Substitutions in a minibinder against a Bacillota cytidylate kinase-like protein

The target is a cytidylate kinase-like family protein from Bacillota, or possibly one domain of it: MSRLIITIGRQYGSGGKEIGKKLAKRLAIPFYGKEELMKLAKEKSGYEEVSCFYEEQPINSLLYAIAMNQEEGCRGKRAFDRIRKLCENQSCVLVGRCGNYVFKDDADCTSIFLYAQKSDKVNMVTKRDGVSPAKAKARIEKIEQERADFHKYYTGETWGKAEHYDLCIDTGVLGIDQTVELILDYLNLRK

The starting design is a 63-residue minibinder: GEEDDRPGTPKGRRKARVAELIEQMFDIMAILRAMPDKNSPRAQRLNAELRAKAIEALETKAQ

Every structure and effect on binding described here is a prediction model's presumably reasonable estimate, and none has been measured.

The first mutant has threonine in place of the binder's Asp5, glutamine in place of Glu20, alanine in place of Asp27 and isoleucine in place of Thr60. Predicted affinity is essentially unchanged. None of these positions keeps steady contact with the target, before or after, and the starting design remains the current lead.

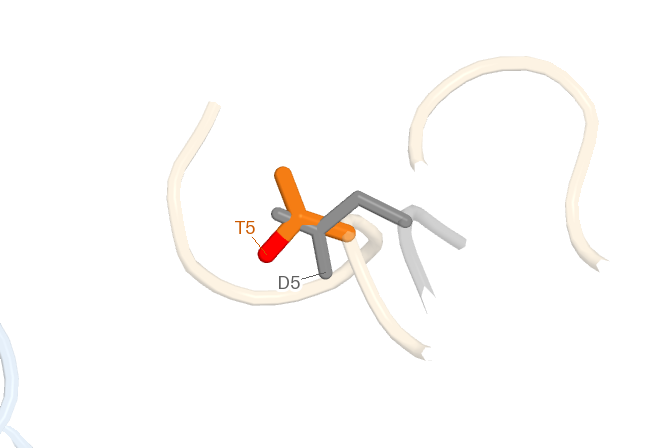
Threonine in place of Asp5, with no target residue near enough to draw; close-ups show old side chains gray, new ones orange and target residues blue. These views use one predicted model apiece and draw its polar contacts as dashes; the text follows the consensus of the predictions, so the two can differ.

Lysine in place of Leu50, on the binder's second helix, is predicted to boost binding greatly. Leucine rests against the target's Ile66; lysine keeps that contact and adds a salt bridge to the target's Glu71. Its long hydrocarbon stem and charged tip seem well suited to a spot where nonpolar surface borders an acid. This mutant becomes the current lead.

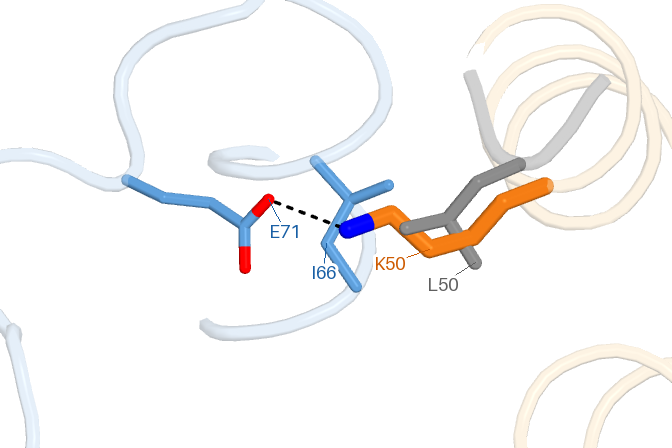
Lysine in place of Leu50, with the target's Ile66 and Glu71.

With glycine in place of Glu3, lysine in place of Asn47, leucine in place of Lys50 and glutamine in place of Glu59, the binder is predicted to bind much more weakly. Only position 50 touches the target, so the lost bridge to Glu71 is the likeliest cause.

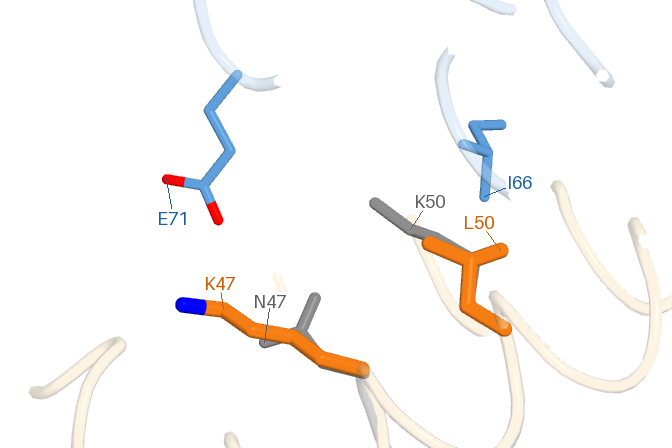
Leucine in place of Lys50 and lysine in place of Asn47, with the target's Ile66 and Glu71.

Pairing leucine in place of Lys50 with arginine in place of Glu59 also gives far lower predicted affinity. The salt bridge disappears again, and the binder's Arg59 finds no steady partner on the target to compensate.

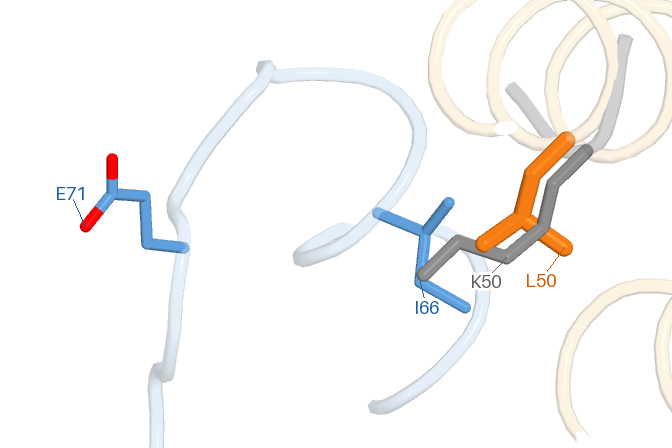
Leucine in place of Lys50, with the target's Ile66 and Glu71.

A mutant with leucine in place of Ile22 and tyrosine in place of Leu58 is predicted to bind better. On the first helix, Leu22 meets the target's Ile59 and Leu63, as isoleucine did. On the second, the larger Tyr58 extends beyond Leu63 to the target's Asn60 and Tyr64, although the binder's Lys61 loses its hydrogen bond to Asn60. Wider coverage may help, but the substitutions cannot be credited separately. Both enter the current lead.

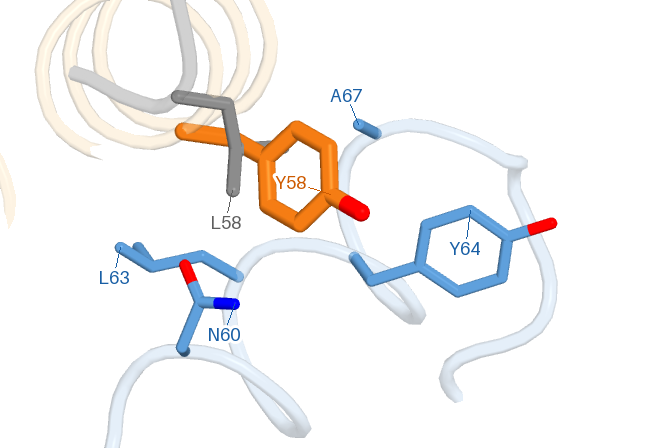
Tyrosine in place of Leu58, with the target's Asn60, Leu63, Tyr64 and Ala67.

Leucine in place of Lys50, this time alone, is predicted to diminish binding sharply. The model can no longer place the binder with confidence. This isolates the lysine's importance and supports the inference that its pairing with the target's Glu71 helps anchor this arrangement.

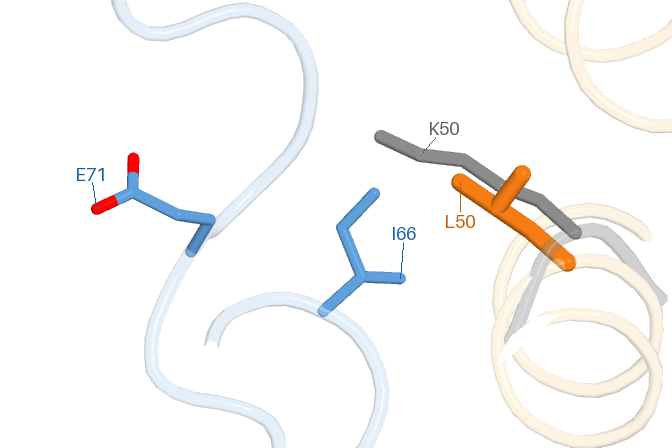
Leucine in place of Lys50 as a single substitution, with the target's Ile66 and Glu71.

The next mutant carries leucine in place of Met25, valine in place of Phe26, leucine in place of Arg51 and valine in place of Ala54. By the model it is much less likely to bind, and its position is uncertain. In the current lead, Met25 and Ala54 lie against the target's Leu63 and Ile66, Phe26 covers its Asp149, Lys152 and Tyr153, and Arg51 hydrogen-bonds to the backbone of its Ala67. Altered packing, crowding or the missing hydrogen bond could each be responsible.

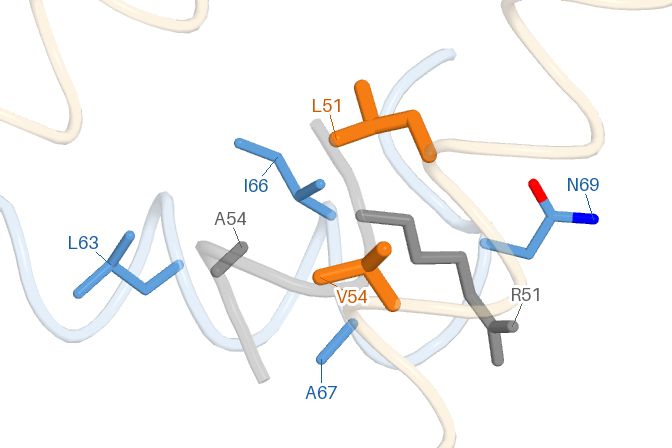
Leucine in place of Arg51 and valine in place of Ala54, overlaid on the earlier pose with the target's Leu63, Ile66, Ala67 and Asn69.

Glutamate in place of Ala54, together with methionine in place of Ile55, is predicted to bind far worse. No reliable complex emerges. Ala54 sits close against the target's Leu63 and Ile66, where a larger, charged group would plausibly fit badly, though disturbing Ile55's contact with the target's Ala67 may also matter.

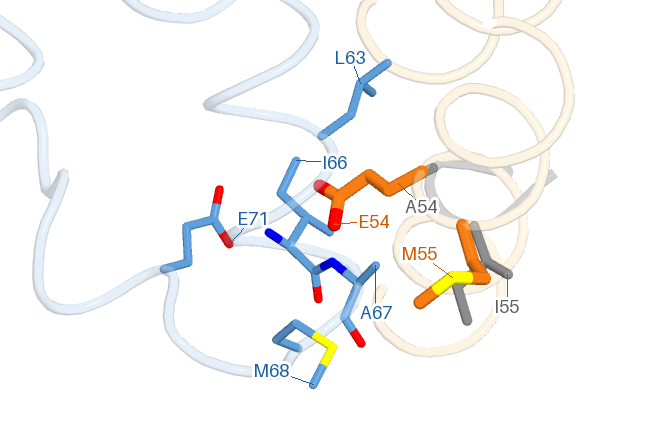
Glutamate in place of Ala54 and methionine in place of Ile55, overlaid on the earlier pose with the target's Leu63, Ile66, Ala67, Met68 and Glu71.

Leucine in place of Ala57 lowers predicted affinity substantially. Either residue touches the target's Leu63, but the binder's Arg51 now loses contact with Ile66, and its Tyr58 with Asn60. The extra bulk may unsettle the helix in this particular setting.

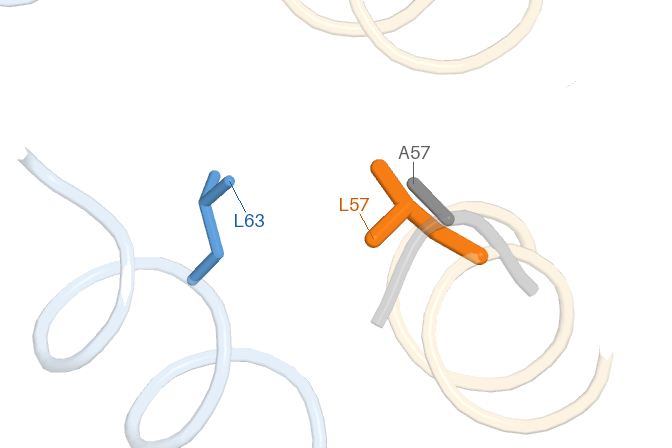
Leucine in place of Ala57, with the target's Leu63.

Combining alanine in place of Asp27, leucine in place of Ala57, leucine in place of Tyr58 and arginine in place of Lys61 gives a mutant predicted to bind more tightly. Lys61 merely touched the target's Asn60, whereas arginine, with its broad charged head, hydrogen-bonds to it, bridges to Asp149 and lies along Ile59. Leu58 keeps the tyrosine's partners, Leu57 meets the target's Leu63, and Ala27 stays off the interface.

The binder also shifts. Its first helix gives up some contacts, but Lys11 now pairs with the target's Glu141, Lys15 reaches Gln145 and Ala19 meets Lys152. The shift or the smaller neighbor at 58 may explain why Leu57 is now tolerated. No substitution can take sole credit, and all four pass into the current lead.

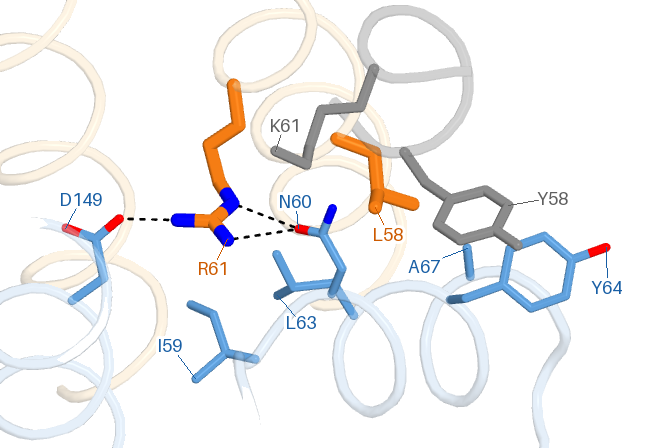
Leucine in place of Tyr58 and arginine in place of Lys61, with the target's Ile59, Asn60, Leu63, Tyr64, Ala67 and Asp149.

Leucine in place of Arg51, with isoleucine in place of Leu57, is predicted to diminish binding severely. The docking becomes uncertain. Arg51 had stretched across the target's Ala67 and Asn69, a partly polar edge that leucine may suit poorly, and isoleucine's branch near the backbone could fit differently against the target's Leu63.

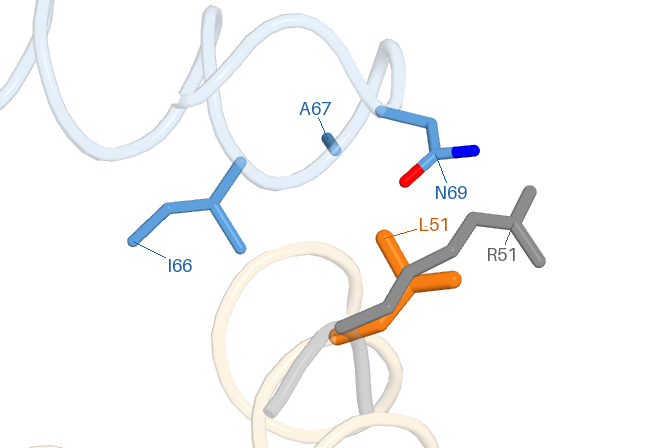
Leucine in place of Arg51, with the target's Ile66, Ala67 and Asn69.

With glycine in place of Arg6 and isoleucine in place of Leu22, predicted affinity is much lower. The model finds no dependable placement. Arg6 is a loop residue without steady contacts, while Leu22 now nestles among the target's Ile59, Asp149, Lys152 and Tyr153. Isoleucine served in earlier designs, so the shifted site may be more selective about shape, although the glycine could contribute.

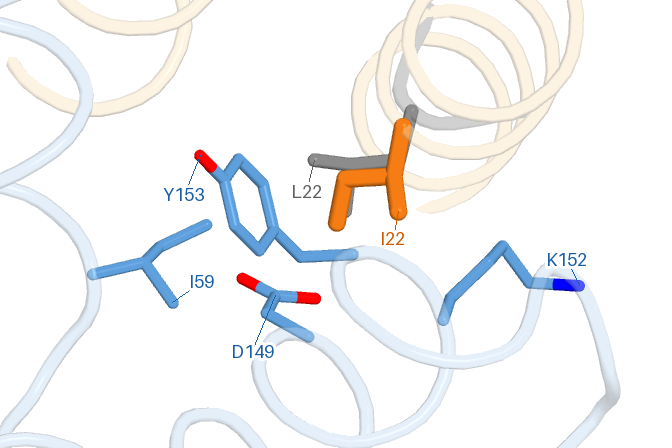
Isoleucine in place of Leu22, overlaid on the earlier pose with the target's Ile59, Asp149, Lys152 and Tyr153.

Asparagine in place of Lys15 and arginine in place of Glu23 make the binder far less likely to bind, by the model. Its orientation is unresolved. Glu23 had formed a salt bridge with the target's Lys152, which arginine would probably repel, and asparagine may be too short to reach the target's Gln145.

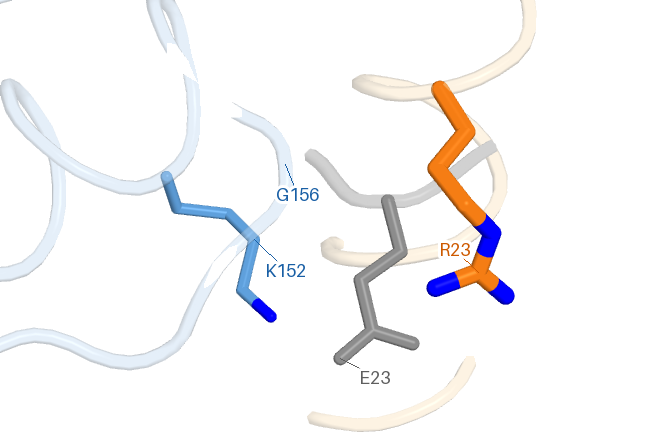
Arginine in place of Glu23, with the target's Lys152 and Gly156.

A mutant with aspartate in place of Glu23 and arginine in place of Phe26 is predicted to bind much worse. It too lacks a trustworthy docking. Aspartate keeps the charge but has less reach toward the target's Lys152, while arginine removes the ring that lay across the target's Tyr154, Thr155 and Gly156. Either loss could explain the result.

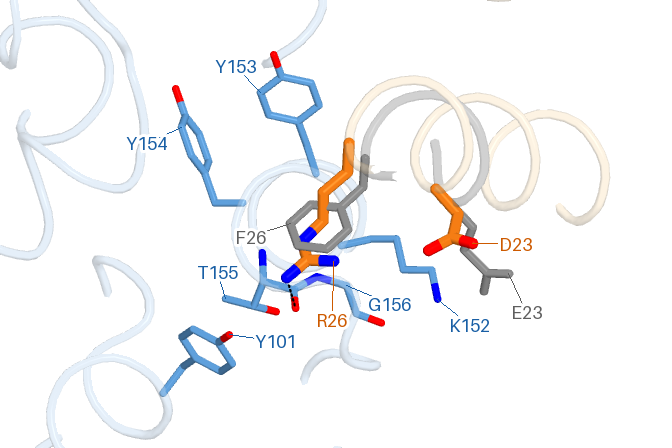
Arginine in place of Phe26 and aspartate in place of Glu23, with the target's Tyr101, Lys152, Tyr153, Tyr154, Thr155 and Gly156.

Histidine in place of Arg61 is predicted to weaken binding greatly. The model cannot settle on a complex. Shorter and mostly uncharged, histidine probably cannot reproduce arginine's hydrogen bond to the target's Asn60 and salt bridge to its Asp149.

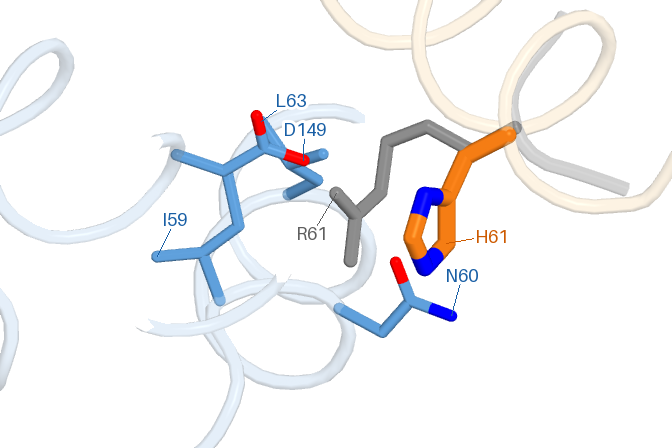
Histidine in place of Arg61, overlaid on the earlier pose with the target's Ile59, Asn60, Leu63 and Asp149.

The best design overall is the current lead, which differs from the start by Leu22, Ala27, Lys50, Leu57 and Arg61. It has a confidently modelled interface and is predicted to bind far better than the starting design: GEEDDRPGTPKGRRKARVAELLEQMFAIMAILRAMPDKNSPRAQRLNAEKRAKAIELLETRAQ

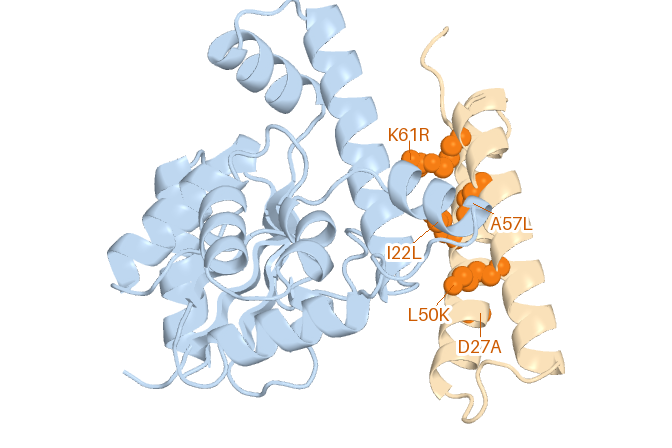
The whole final complex, with the target pale blue, the binder pale orange and side chains that differ from the start as orange spheres.

For this target, the predictions favor a nonpolar core with long charged side chains around it. The binder's Ala54, Ile55, Leu57 and Leu58 cover the target helix bearing Leu63, Ile66 and Ala67, while its Leu22, Met25, Phe26 and Met29 reach the stretch around the target's Tyr153. The clearest single preferences are binder Arg61, facing the target's Asn60 and Asp149, and binder Lys50, although the final model shows that lysine against Ile66 without the earlier bridge to Glu71. The binder's Lys11 and Glu23 complement the target's Glu141 and Lys152.

The predictions disfavor leucine at binder position 50, histidine at 61, and leucine at 57 without its accompanying substitutions. Evidence from combined substitutions also argues against enlarging Ala54, shortening or reversing the charge of Glu23, and replacing Leu22, Phe26 or Arg51. Substitutions confined to positions off the interface bring no predicted gain.